Designing a minibinder against a DUF4352 domain-containing protein

Let's begin with a tyrosine. It sits on a loop of our target, a DUF4352 domain-containing protein from an unclassified Arthrobacter, and both helices of our 92-residue minibinder reach it. Every structure and binding outcome here is computed rather than measured.

Here is the target: MVKEIGETASQLTDPKSDTPTLTFKVTSIQPIKCDAPYATQPTGTIIGISLEVATTSTFSGPLTVNGEEGLISFDPYYWKGYAANGTRMNKIDSTAVQGCLSDESKILPSYIGKGEQLNGLVLLDVTSPSGEVSYDPSGGGGWVWKYPSA

And here is the starting binder: MREIEEFVFRVPKEPYPLAARVLERFAVRLPGPVWFKIEAVPEGDDIIITLRIYVEDDADEETVREIIEVLKEIKEEFEEFIREAEEVEERR

The predicted pose of the binder on its target:
């Protein structure tokens, strides 16, 4: 599903319900220069996706980690990238995105539970200066944005 | 809970705080309910990082095998991250 910058995306947790328990939006997609002292060389260009995420008190995601159930993640691992000609990028969750920023408070938390509202960056290592990125946690289709944003 | 895997990594002290966080982020790939612990012990100019993975005692063995296969991928990628970080440090 193609989304515009600032347009709300939603996920239903029950296919029989039309009441979303997860909402999010991409507010910006821009190039990022890494500033961590041990930042590694990216394969391409690092872009930062600014996300706003909210979950209801009844949200329940697919992850269980350290005894906490019902979590979801927007980690780079769950994203796909496409060049302008539609070619799928091989790997955009490179090691360079994991060590890019020294200020970790800018990065979206790895795990998000129920009843949360938060903002943060997701970093991707993309092979072209413009294209599309997709958040696709199930692997069966997701949400798509064009980058960079205005 | 029962331990199903243990990985041990050696990381130079200087990139260690970042390396530990990177390893934690890779754990988002793990299928099913898991618990993990990361311990770090200084040793000379290095930090020894131990990642231990646990599941429930009655966890399905198919799920455990899937977790172990993902862990092998994480191990390889994290080892590559360590090598790249070491190269940056040598050039510093």
């Amino acid at each position: 599903m193609v989304k515009e910058i600032g347009e709300t995306a939603s996920q239903l947790t029950d296919p029989k319900s039309d009441t979303p328990t997860l909402t999010f939006k991409v507010t910006s997609i821009q190039p990022i220069k890494c500033d961590a002292p041990y930042a590694t060389q990216p394969t391409g260009t690092i872009i930062g996706i600014s996300l706003e995420v909210a979950t209801t008190s009844t949200f329940s995601g697919p992850l269980t980690v350290n005894g906490e159930e019902g979590l979801i993640s927007f980690d780079p691992y769950y994203w796909k990238g496409y060049a302008a000609n539609g070619t799928r990028m091989n790997k955009i969750d490179s090691t360079a995105v994991q060590g890019c920023l020294s200020d970790e408070s800018k990065i979206l938390p790895s795990y998000i539970g129920k009843g949360e509202q938060l903002n943060g960056l997701v970093l991707l290592d993309v092979t072209s200066p413009s294209g599309e990125v997709s958040y696709d946690p199930s692997g069966g289709g997701g949400w798509v944005w064009k980058y960079p944003s205005a | 809970m029962r331990e199903i895997e243990e990985f041990v990594f050696r990381v130079p002290k200087e990139p260690y705080p970042l390396a530990a966080r990177v390893l934690e982020r890779f754990a988002v790939r793990l299928p099913g309910p898991v618990w993990f612990k990361i311990e770090a012990v200084p040793e000379g100019d290095d930090i020894i990082i131990t990642l231990r993975i646990y599941v429930e005692d009655d966890a399905d063995e198919e799920t455990v095998r899937e977790i172990i296969e993902v862990l092998k991928e994480i191990k390889e990628e994290f080892e590559e991250f360590i090598r790249e970080a070491e190269e940056v440090e040598e050039r510093r």

That tyrosine is the target's Y38. Beyond it, binder helix 1 runs past target Q98, E104 and Y111, helix 2 meets T40, K91 and T95, and strand 2 lies along the loop around N66. We make each mutant from the best design so far, the incumbent.

1. Checked in silico, E77D/E84K looks like a large upgrade. On helix 2, the shorter D77 keeps the salt bridge to target K91, though it sits near the like-charged D93. K84, like the glutamate before it, touches target T40 and hydrogen-bonds to T95, while binder F81 gains contact with Q98. These modest changes hardly explain such a gain. Both mutations carry forward.

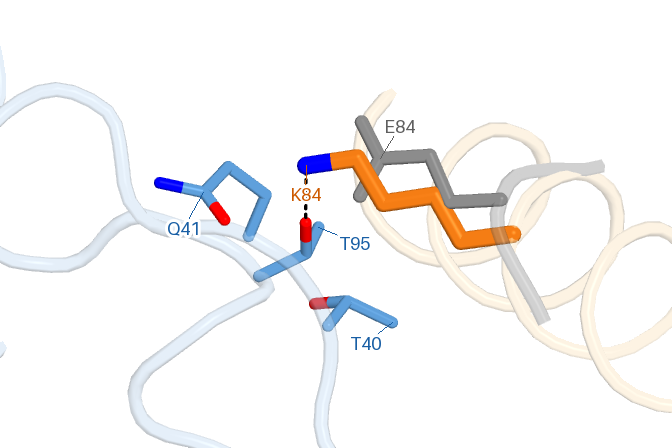
E84K beside target T40, Q41 and T95, with the old side chain gray, the new one orange and target residues blue. Each close-up shows one of several predicted models, with close polar atoms joined by dashes; the text follows the consensus of the predictions, so the two can differ.

2. Once E73D/K84R/E89M is made, the predicted interaction is undermined. Along helix 2, D73 loses a faint contact with target Y77, R84 shifts its hydrogen bond from T95 to the Q41 backbone, and M89 rests against Y38 where glutamate made a hydrogen bond. Either displaced bond could matter. The incumbent stays.

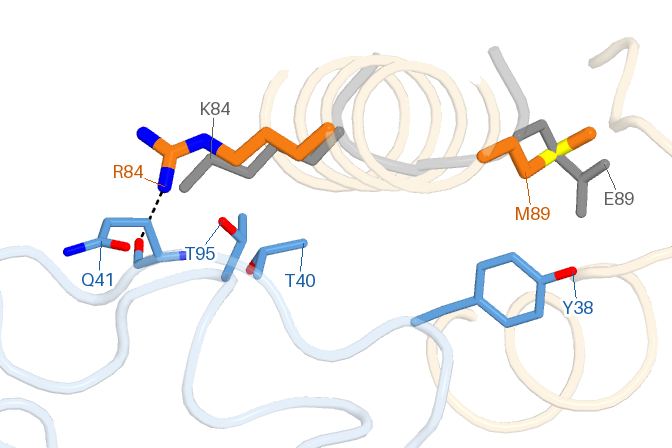
K84R and E89M with target Y38, T40, Q41 and T95.

3. When P15L is introduced, modelled binding improves. Both side chains meet target Y38 from helix 1, but leucine offers the ring a larger, more adaptable hydrophobic surface, which may seat the binder better. Binder L18 now reaches Y38 too, and V88 reaches T40. This becomes the incumbent.

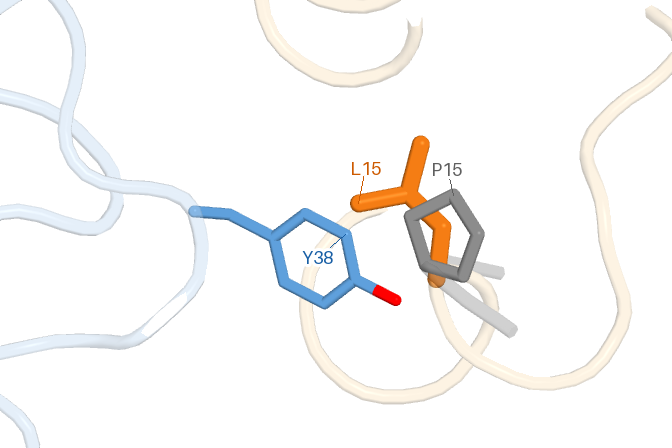
P15L next to target Y38.

4. With L18I/G32I/A85G, binding would probably be severely compromised. Binder position 18 trades target Y38 for E104, and loop position 32 still only grazes T64. Glycine at 85 nearly lets go of Y38, and binder V88 loses T40. Thinner packing around the tyrosine is a plausible cause, and glycine may also loosen helix 2. We keep the incumbent.

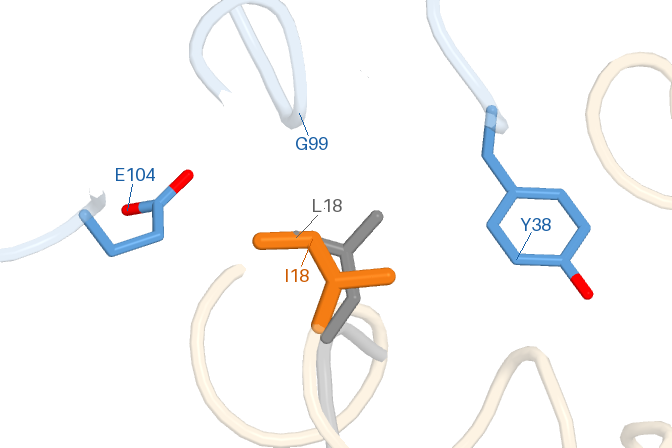
L18I among target Y38, G99 and E104.

5. R25Q/F81Y likely disfavors complex formation, by our prediction. On helix 1, R25 hydrogen-bonds to target Q98 and forms a salt bridge with E104; the shorter, neutral glutamine does neither. Y81 keeps phenylalanine's contacts with target T95 and Q98, so suspicion falls mainly on the lost arginine. Neither mutation is kept.

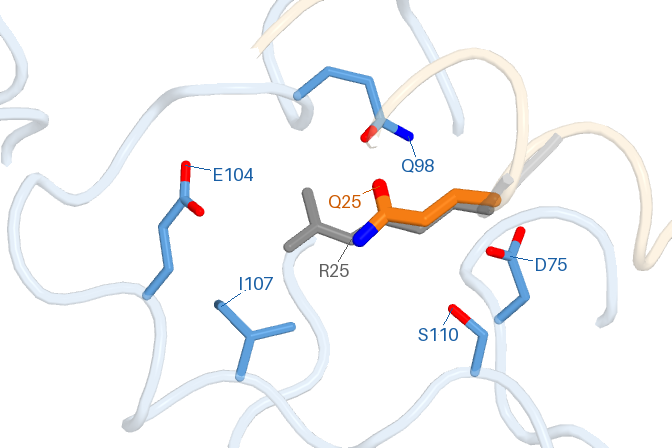
R25Q with target D75, Q98, E104 and S110.

6. Our model estimates that L15F/E89Q leaves binding about the same. Both positions still lie against target Y38, although binder L18 loses touch with it. Apparently the tyrosine accepts another large hydrophobic neighbor at 15 and needs no charge at 89. The incumbent stands.

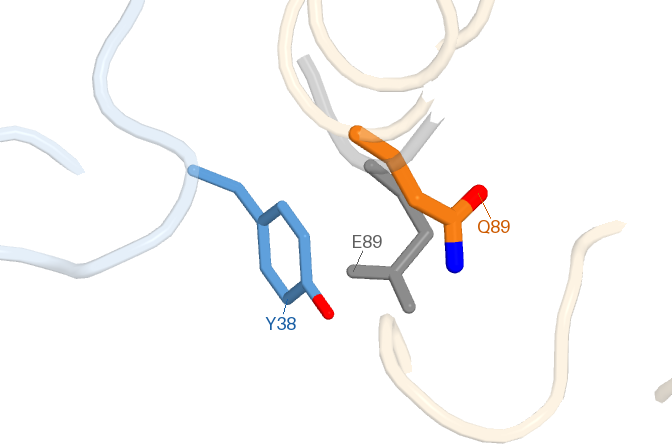
E89Q beside target Y38.

7. In silico, W35S/F81N looks like a downgrade. On strand 2, serine only brushes target N66 and G67, which tryptophan covered. N81 holds target T95 but loses Q98. Helix 1 contacts also rearrange: some appear, but binder F26 loses Q98 and R25 loses its salt bridge to E104. A small polar residue at 81 may support this region poorly, though the mutations are not separated. We discard both.

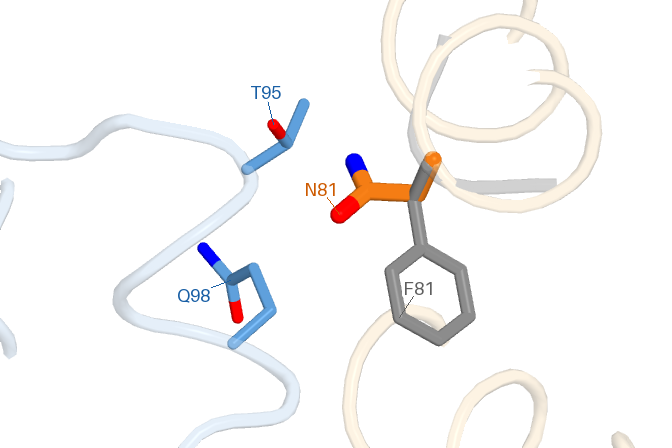
F81N with target T95 and Q98.

8. Once A85V/E89A is made, the computed interaction is strengthened. Both helix 2 positions touch target Y38 before and after, while binder L18 loses G99. Valine plausibly fits the ring more snugly, and alanine removes a charge from its surroundings while suiting the helix. The pair joins the incumbent.

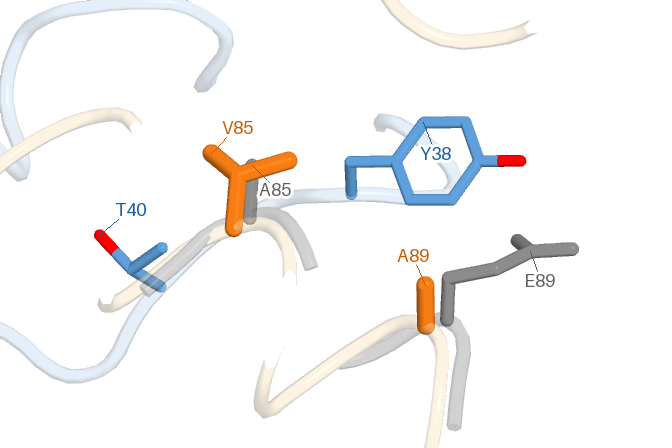
A85V and E89A near target Y38 and T40.

9. When F81L is introduced, predicted binding is essentially unchanged. Leucine covers target T95 and Q98 as phenylalanine does, and binder V28 picks up S73. So position 81 seems able to do its job without an aromatic ring. The incumbent retains F81.

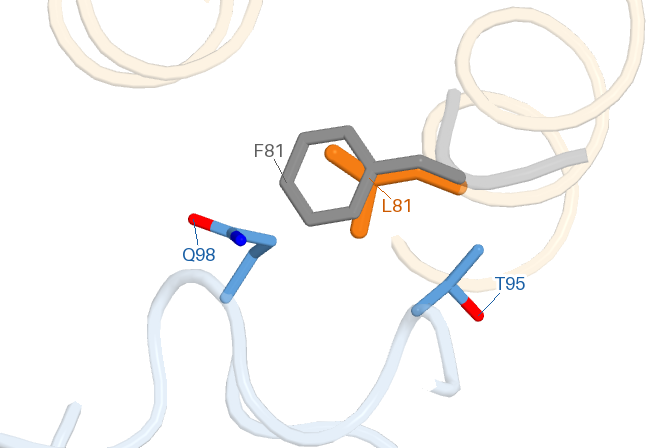
F81L against target T95 and Q98.

10. With L15H/V85A, we would expect binding to be badly compromised. Histidine still meets target Y38 but is more polar than leucine, and A85 only skims the ring that valine pressed against. Binder A27 also loses its backbone hydrogen bond to target Y111, while L18 regains G99. Again, less hydrophobic bulk around Y38 accompanies a large loss. The incumbent holds.

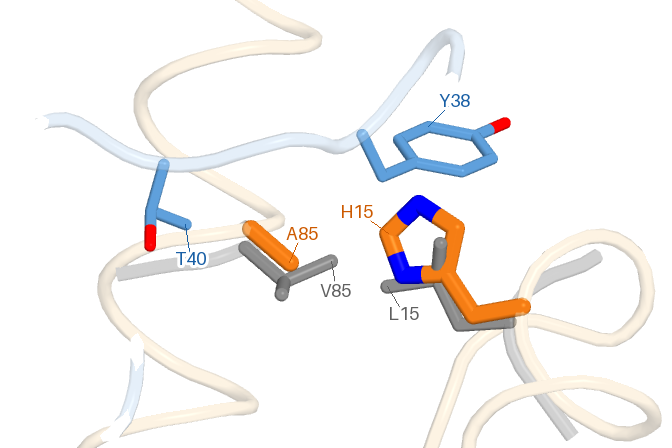
V85A and L15H with target Y38 and T40.

11. V8E/F81L is predicted to leave complex formation about where it was. Position 8, on strand 1, has no lasting target contact as either residue, and L81 again preserves the contacts with target T95 and Q98. That agrees with F81L alone. Neither mutation is adopted.

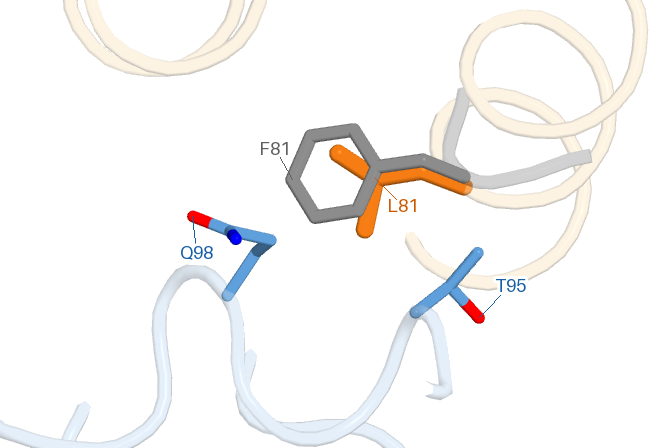
F81L beside target T95 and Q98.

12. Our model estimates that R25K/K84I diminishes binding. Lysine keeps the charge at 25, yet loses both the hydrogen bond to target Q98 and the salt bridge to E104. I84 keeps target T40 and adds T95, while binder E80 loses T95 and F26 loses Q98. Taken with the R25Q mutant, this suggests that arginine's reach and forked head matter, although neither substitution is tested alone. We stay with the incumbent.

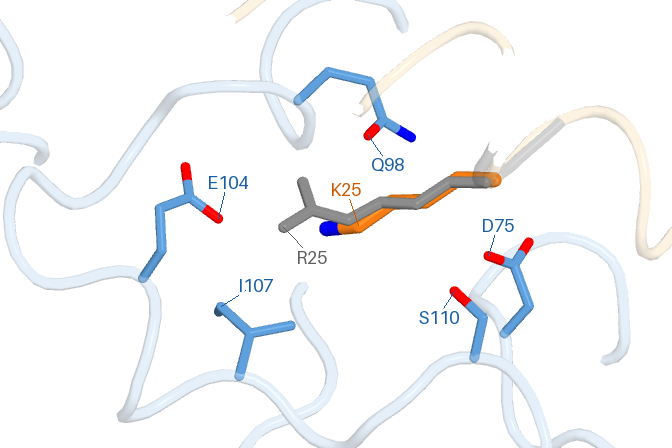
R25K among target D75, Q98, E104, I107 and S110.

13. Checked in silico, A27M/V34I/W35N looks like an upgrade. M27 keeps its hydrogen bond to target Y111, which uses the binder's backbone. On strand 2, I34 retains backbone pairing with target N66, extends it to T64 and nestles against V65. N35 keeps N66 but gives up G67. Closer pairing with this loop is the likeliest explanation, but the mutations share the credit, and all carry forward.

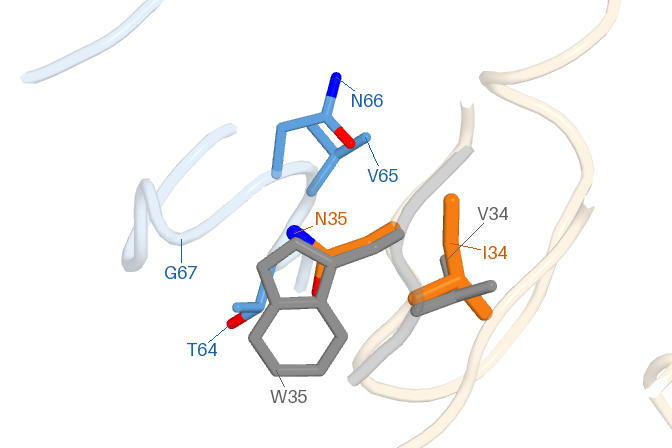
V34I and W35N along target T64, V65, N66 and G67.

14. Once V22F/I34L is made, the modelled interaction is sharply undermined. L34 still pairs with target N66 but loses the T64 backbone bond and the V65 contact, perhaps because leucine lacks the beta branch that suits a strand. F22 touches target Q98 as valine did, though its bulk may shift helix 1. Binder M27 also loses its bond to Y111, and E80 leaves T95. We keep neither mutation.

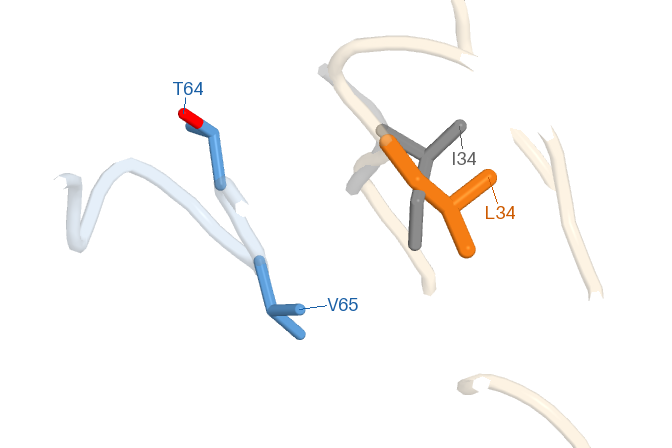
I34L beside target T64 and V65.

15. When A19V/R92Q is introduced, computed binding stays essentially level. Position 19 on helix 1 makes no persistent target contact either way. At the binder's tail, Q92 exchanges arginine's contact with target Y38 for a hydrogen bond to the P37 backbone, apparently an even trade. The incumbent remains.

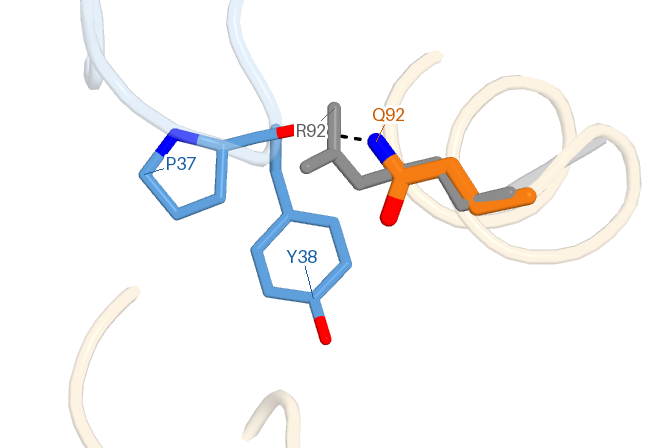
R92Q with target P37 and Y38.

16. With P12R/R92Q, predicted binding would probably be much the same. Neither proline nor arginine at 12, on strand 1, engages the target steadily, and Q92 again swaps target Y38 for P37. Binder R21 loses its salt bridge to E104 at no evident cost, hinting that this bridge is secondary. Neither mutation carries forward.

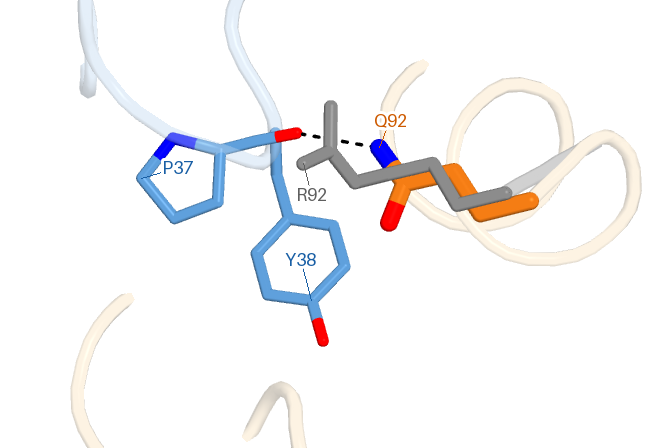
R92Q near target P37 and Y38.

So our best design is mutant 13, which carries P15L/A27M/V34I/W35N/E77D/E84K/A85V/E89A. It is predicted to bind far better than the start, with a confidently modelled interface.

Here is its sequence: MREIEEFVFRVPKELYPLAARVLERFMVRLPGPINFKIEAVPEGDDIIITLRIYVEDDADEETVREIIEVLKEIKEDFEEFIRKVEEVAERR

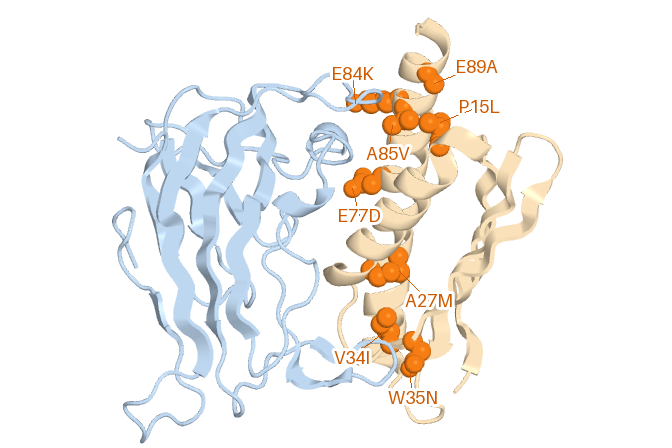
The whole final complex, with the target pale blue, the binder pale orange and side chains that differ from the start as orange spheres.

What, then, does this target want? The predictions favor a hydrophobic collar around its Y38, with leucine or perhaps phenylalanine at binder position 15, valines at 85 and 88, and alanine at 89. They favor arginine at 25, reaching target Q98 and E104, and phenylalanine or leucine at 81, covering T95 and Q98. Along the target's T64 to N66 loop, they favor backbone pairing with isoleucine at 34, and need no tryptophan at 35. Binder D77 and K84, facing target K91 and T40, are favored as a pair, while the backbone at 27 and 28 holds target Y111.

The warnings come from combined mutations, so take them as inferences. The predictions suggest avoiding glycine or alanine at 85, histidine at 15, a small polar residue at 81, shorter substitutes for R25, and leucine at 34 together with a bulky ring at 22.